User: How does the starting minibinder sit on its target, an archaeal Phage-Barnase-EndoU-ColicinE5/D-RelE like nuclease 3 domain-containing protein?

Target: MNKNSRKSERFTENSTKENLDFIFNDKLGRTLILPHERIKHIYKHPEMQNKLYLVEITIKETDFIEEDLNRSKIIYYYKYFKEYRRDVMVVVKINSHGKILTAYMVEK

Starting binder: MSEELFQRFLHQMRRVVRRLKREGVSGEEMRRILQKNYARFNEAQAIILGEPVPYDQADFDRAFRILYP

A model of the two together, with the target as the first chain:
């Protein structure tokens, strides 16, 4: 969280277009990777355009985490955002670390 | 969609329906919102499965009757 307010290091839209992966740690210390190729899946949801910071916040300050009932390697992170009056849900596949597959806002 | 995905959708939407009811949403507005969520759910599950999960109106209608009787 050292640079969450756009400081000396640039974290902009251009960085997401330069094939860079993002790395986040959840509240329990688990490393989650957002591969660059997965950003296109997130951006298919219009409300998520240019809002990857919501993915980061959802992972780091999650309200609750839920395992898929049938696919034990799939987990869901949820956080409610008052600003949007909606939950953001992040879908993660767990192996040795977590891989973010997609994210979207649960619609209102 | 498979019965397993259907039950996952129901599970995921129960929280949404409770919140929307508390906010005064009902009727056709509730249906519209849940239809959008069904489409997004299918897209997410397609990513997880690596194969398409097509939108099926009959599946949605069945889910809606369960979620908002």

Model: Binder helix 1 runs past the target's N70, E66, F64 and D87 to K108. Helix 2 follows the target's E107 and Y104, setting I47 and I48 against a largely hydrophobic patch. All structures and binding changes here are computational predictions, not laboratory measurements.

User: What does the binder mutant R8Y, H11S, E43Q, I47V do?

Model: Predicted affinity is much lower, with no reliable pose. In the parent sequence, R8 and H11 bond to the target's E66, I47 meets its H41, L101 and T102, and E43 grazes its H45. No mutation can be singled out.

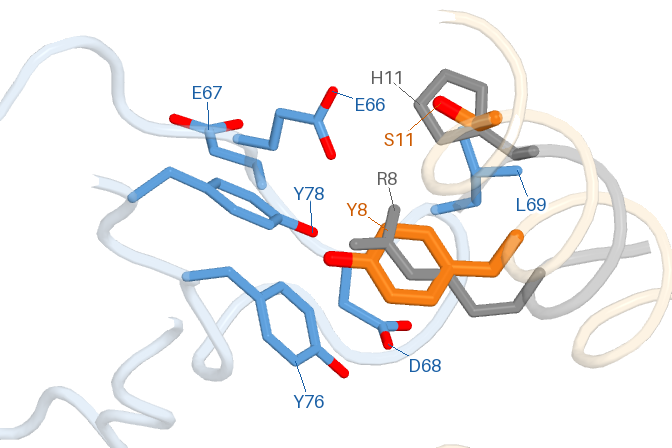
R8Y and H11S near target E66 and Y76, with old side chains gray, new ones orange and target residues blue. The close-ups each come from a single predicted structure, whose polar contacts are dashed; only those that persist from model to model count as bonds in the text.

User: And K36Y?

Model: It is strongly disfavored by the calculation. K36 rests against the target's E107, perhaps offering a useful positive charge; with tyrosine, the binder's placement becomes uncertain.

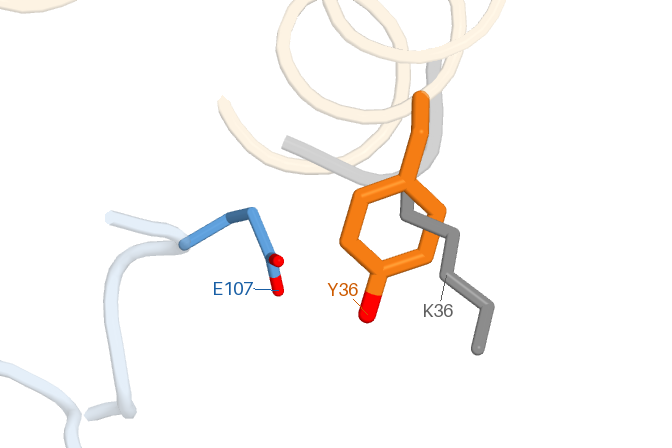
K36Y beside target E107.

User: What about I48L?

Model: This is predicted to diminish binding sharply, leaving no dependable pose. I48 nestles against the target's R71, I74 and V91. Leucine is similarly hydrophobic but branches differently, so shape probably matters.

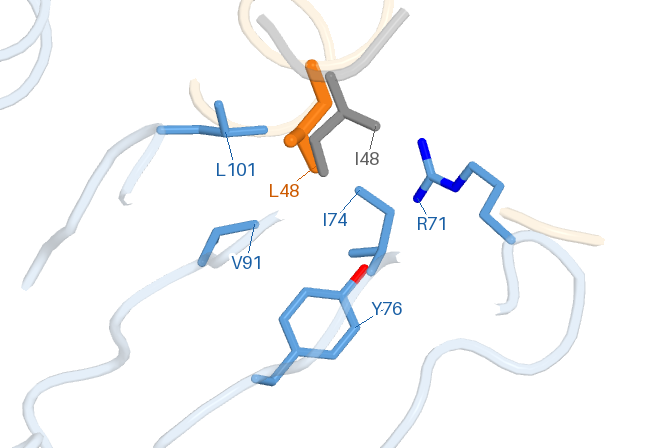
I48L among target R71, I74 and V91.

User: How does R15N fare?

Model: Predicted affinity is lower. R15 lies against the target's F64 and forms a salt bridge with its D87, whereas the short, neutral asparagine makes no lasting contact.

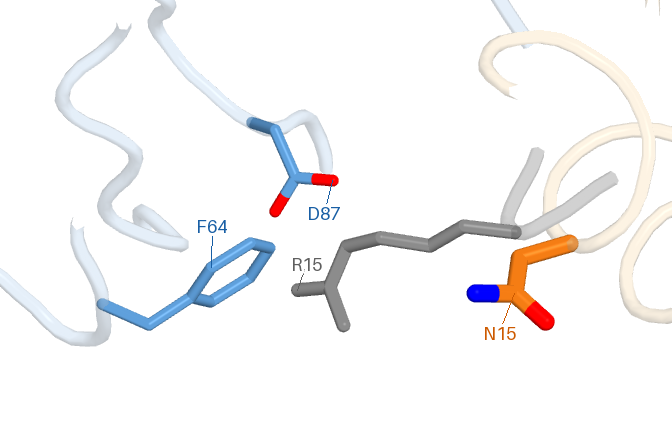
R15N near target F64 and D87.

User: And N37F?

Model: It is computed to be highly unfavorable, with no trustworthy pose. N37 hydrogen-bonds to the backbone of the target's E107, which a phenylalanine side chain cannot do.

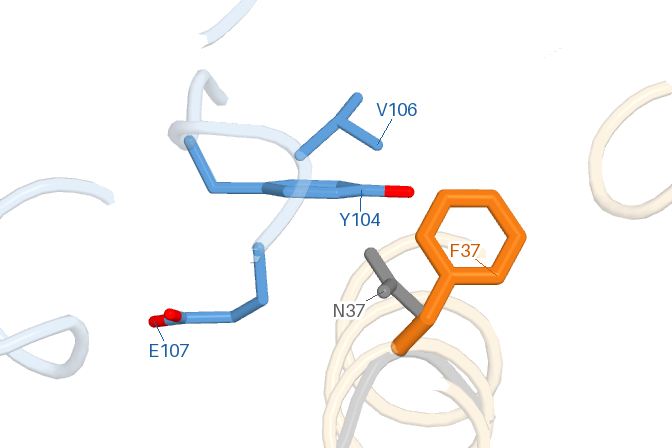
N37F overlaid on the parent pose near target V106 and E107.

User: What about E4F, H11R, R19M and I48S together?

Model: The calculation heavily disfavors them and leaves the pose unresolved. They replace residues contacting the target's N70, E66, D87 and I74, respectively. Losing R19's charge or I48's hydrophobic bulk could each contribute.

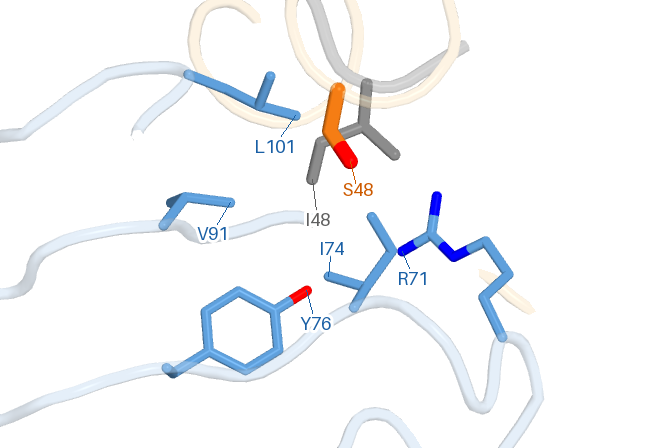
I48S overlaid on the parent pose near target I74 and V91.

User: And R8Y, R15K, R19Y, L20E?

Model: Predicted affinity falls steeply, and no reliable complex emerges. The mutant replaces the arginines paired with the target's E66 and D87, keeping a positive charge only at 15, and the leucine against its K108.

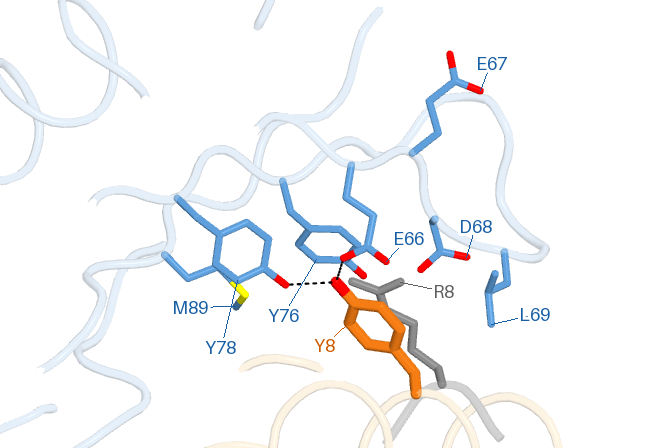
R8Y near target E66, Y76 and Y78.

User: What does R40L do?

Model: It is predicted to boost binding greatly, and this mutant becomes the parent sequence. R40 forms salt bridges with the target's E47 and E107; leucine gives them up but still lies against Y104 and E107. A compact hydrophobic group may suit the tyrosine's surface better than a long, charged one.

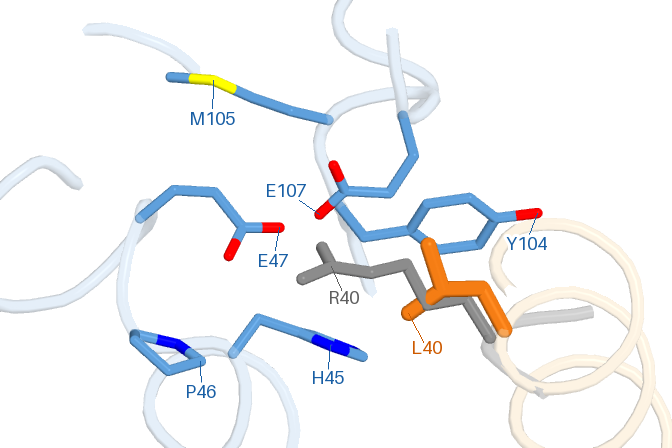
R40L near target E47, Y104 and E107.

User: From there, what about H11N, L40F, I48A, L49D?

Model: The combination is computed to be very unfavorable, without a credible pose. It enlarges L40 beside the target's Y104, shrinks I48 beside its I74 and V91, and alters H11's bond to E66 and L49's faint contact with R71. Their effects cannot be separated.

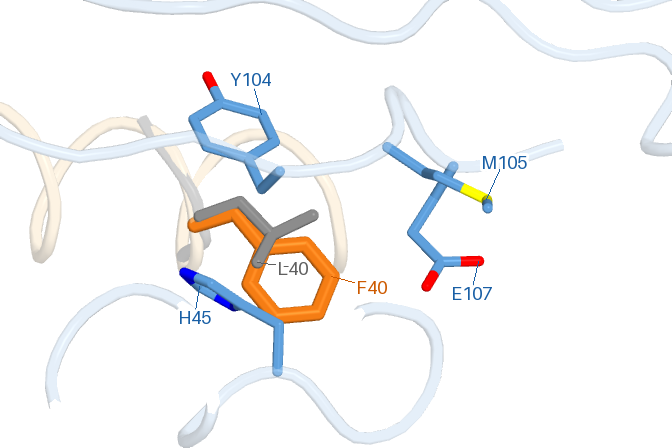
L40F overlaid on the parent pose near target Y104 and E107.

User: And K36N?

Model: Predicted affinity is far lower. Asparagine scarcely reaches the target's E107, where lysine rests. Together with K36Y, this suggests a need for a long, flexible, positive side chain.

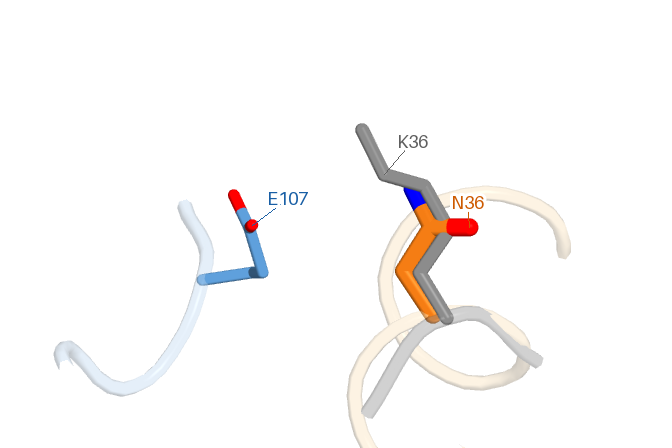
K36N beside target E107.

User: How about E4N, R8Y, L20V, K36Y?

Model: They are predicted to diminish binding greatly. N4 gains a backbone hydrogen bond to the target's N70, and Y8 hydrogen-bonds to its E66 in place of a salt bridge. However, V20 only skims the target's K108, and although Y36 touches E107, L40 no longer does. K36Y, already disfavored alone, may contribute.

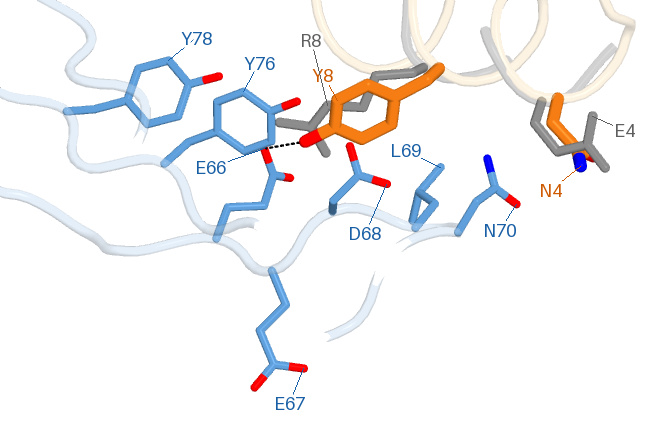
R8Y and E4N near target E66, L69 and N70.

User: And R8P, N37F, L40S, I47L?

Model: This mutant is strongly disfavored by the calculation. P8 touches only the target's D68, F37 trades the E107 backbone bond for contact with V106, and S40 retains only Y104, while L47 keeps isoleucine's partners. The binder's R15 also switches from D87 to E66. Proline may additionally strain helix 1.

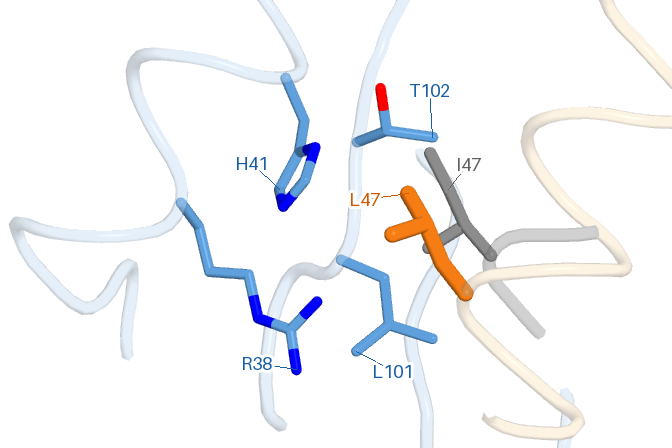
I47L among target H41, L101 and T102.

User: What about L20Q, E23F, E43Q, I48A?

Model: Predicted affinity drops sharply, and the pose is uncertain. L20 and E23 normally hold the target's K108, by nonpolar contact and a salt bridge, while E43 is peripheral. Alanine at 48 plausibly leaves a gap beside the target's I74 and V91.

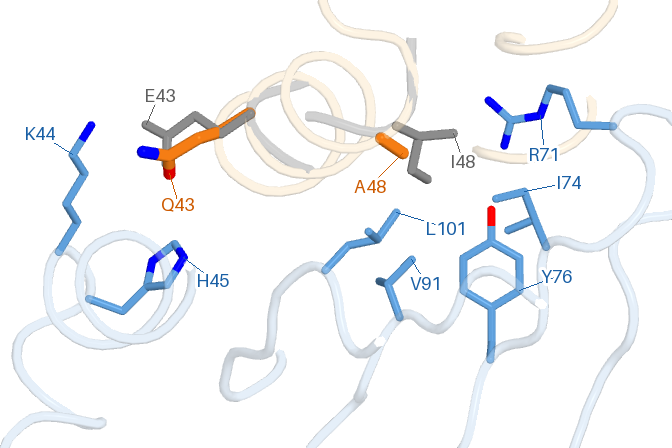
I48A and E43Q overlaid on the parent pose near target H45, I74 and V91.

User: And R8H, N37D, I48F, L49V?

Model: These are computed to be highly unfavorable, with no settled placement. Aspartate could repel the target's E107, phenylalanine could crowd its I74 and V91, and histidine is a poor substitute in R8's salt bridge with E66. None is tested alone.

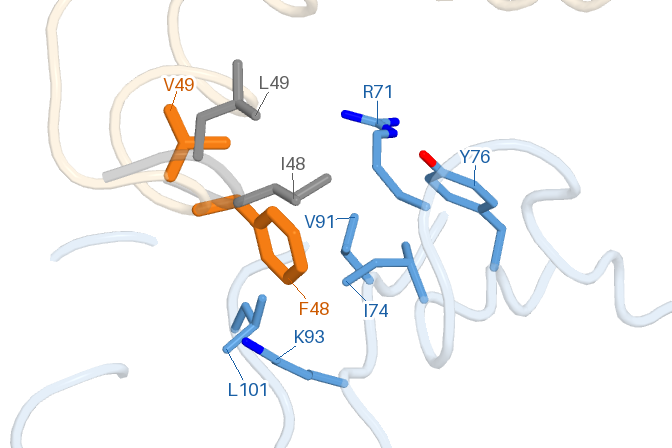
I48F and L49V overlaid on the parent pose near target R71, I74 and V91.

User: What does E43S do?

Model: It is predicted to diminish binding. Both glutamate and serine only brush the target's H45, so the contacts do not explain the result.

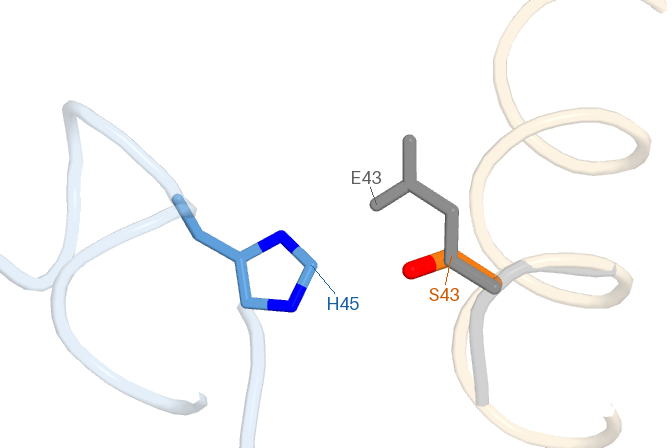
E43S beside target H45.

User: How about R19E, E23W, L40D, Q45M?

Model: Predicted affinity is much lower, with no convincing pose. The mutant puts negative charges near the target's D87 and E107, where repulsion is plausible, and removes the binder's polar partners for K108 and R71.

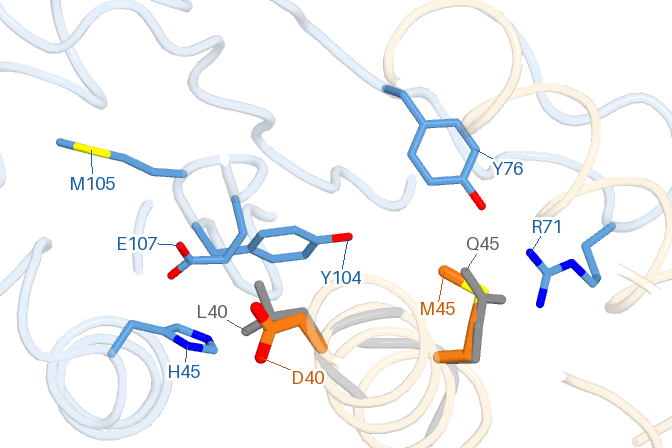
L40D and Q45M overlaid on the parent pose near target R71, Y104 and E107.

User: And E3P, R8Q, S26T, I33V?

Model: The calculation strongly favors this mutant, which becomes the parent sequence. Q8 gives up arginine's links to the target's E66, Y76 and Y78, instead touching D68 and hydrogen-bonding to the L69 backbone. The binder's E4 gains a backbone hydrogen bond to N70, H11 gains contact with L69, and A44 leaves Y104. V33 still meets the target's K108, while positions 3 and 26 make no sustained contact before or after. A better fit to the target's D68–N70 loop may be responsible, but no mutation is isolated.

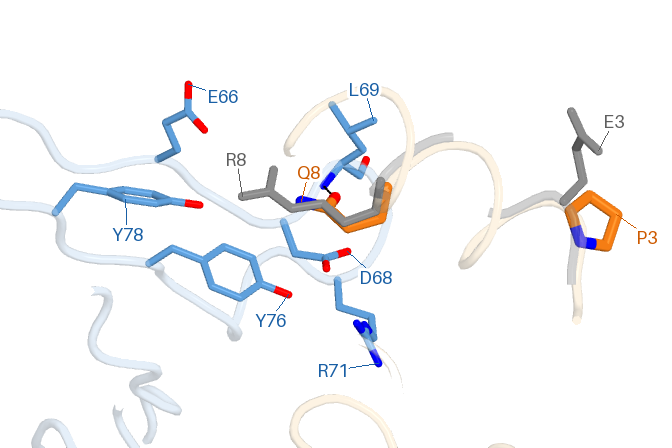
R8Q and E3P near target E66, D68 and L69.

User: What about L5I, Q8L, V33N, Q45M?

Model: They are predicted to diminish binding substantially. L8 touches the target's D68 and L69 but lacks the backbone bond, and M45 loses glutamine's hydrogen bonds to its R71 and Y76. N33 only grazes the target's E107 and K108, and position 5 stays marginal. The missing polar bonds are a likely cause.

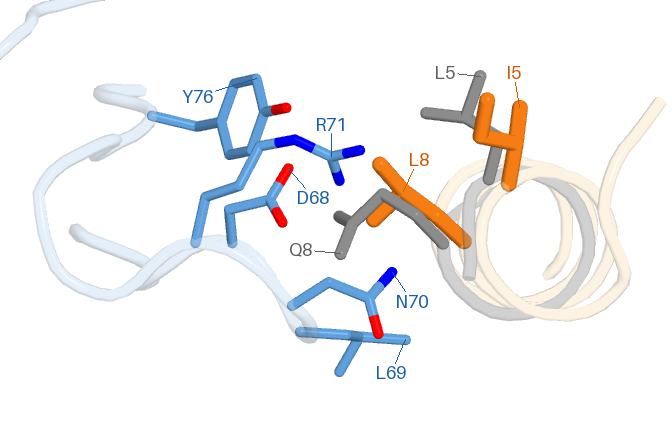
Q8L and L5I near target D68, L69 and R71.

User: And Q8H, H11Y, N37F, L40F?

Model: Predicted affinity is far lower, and the binder has no reliable placement. Rings replace the side chains bonding to the target's L69, E66 and E107 and the leucine against its Y104. N37F is also disfavored alone.

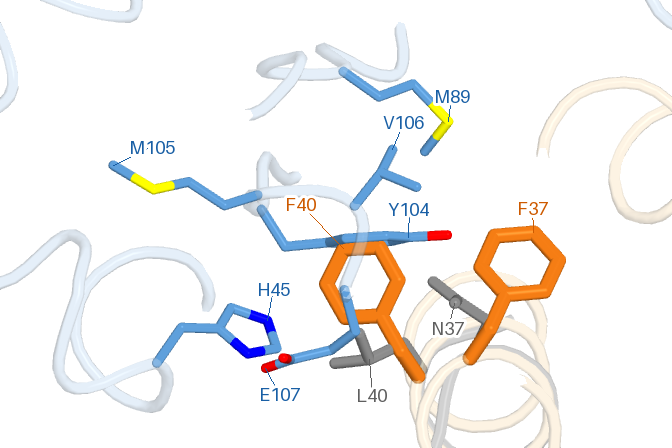
L40F and N37F overlaid on the parent pose near target Y104 and E107.

User: Which design comes out best?

Model: The one carrying E3P, R8Q, S26T, I33V and R40L, with a confidently modelled interface and much higher predicted affinity than the start.

Final binder: MSPELFQQFLHQMRRVVRRLKREGVTGEEMRRVLQKNYALFNEAQAIILGEPVPYDQADFDRAFRILYP

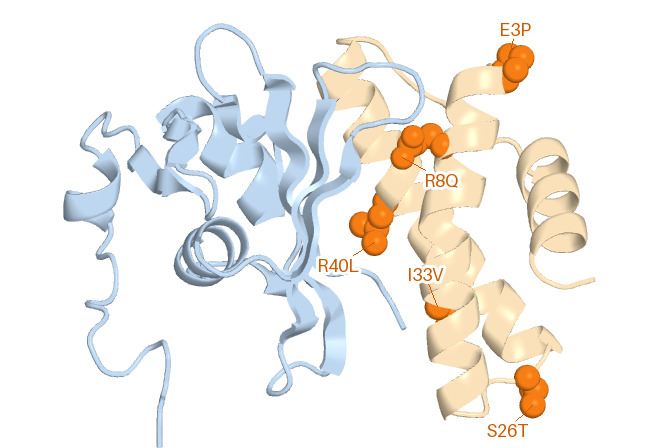
The final complex, with the target pale blue, the binder pale orange and side chains differing from the start as orange spheres.

User: What does this target want from a binder?

Model: On binder helix 2, the predictions favor leucine at 40 against the target's Y104, isoleucine at 48 against its I74 and V91, and lysine at 36 and asparagine at 37 beside its E107. On helix 1, they favor arginine at 15 for the target's F64 and D87. Single mutants support each of these, and favor glutamate over serine at 43.

Evidence elsewhere comes from combinations. The best design uses the binder's Q8 and H11 to hydrogen-bond with the target's L69 backbone and E66, R19 for D87, L20 and E23 for K108, Q45 for R71 and Y76, and I47 for L101 and T102.

The predictions argue against reshaping I48, replacing K36 or R15 with the neutral residues tried, putting phenylalanine at 37 and, less certainly, adding acids near the target's D87 or E107. Salt bridges need not all be kept: both favored mutants give some up.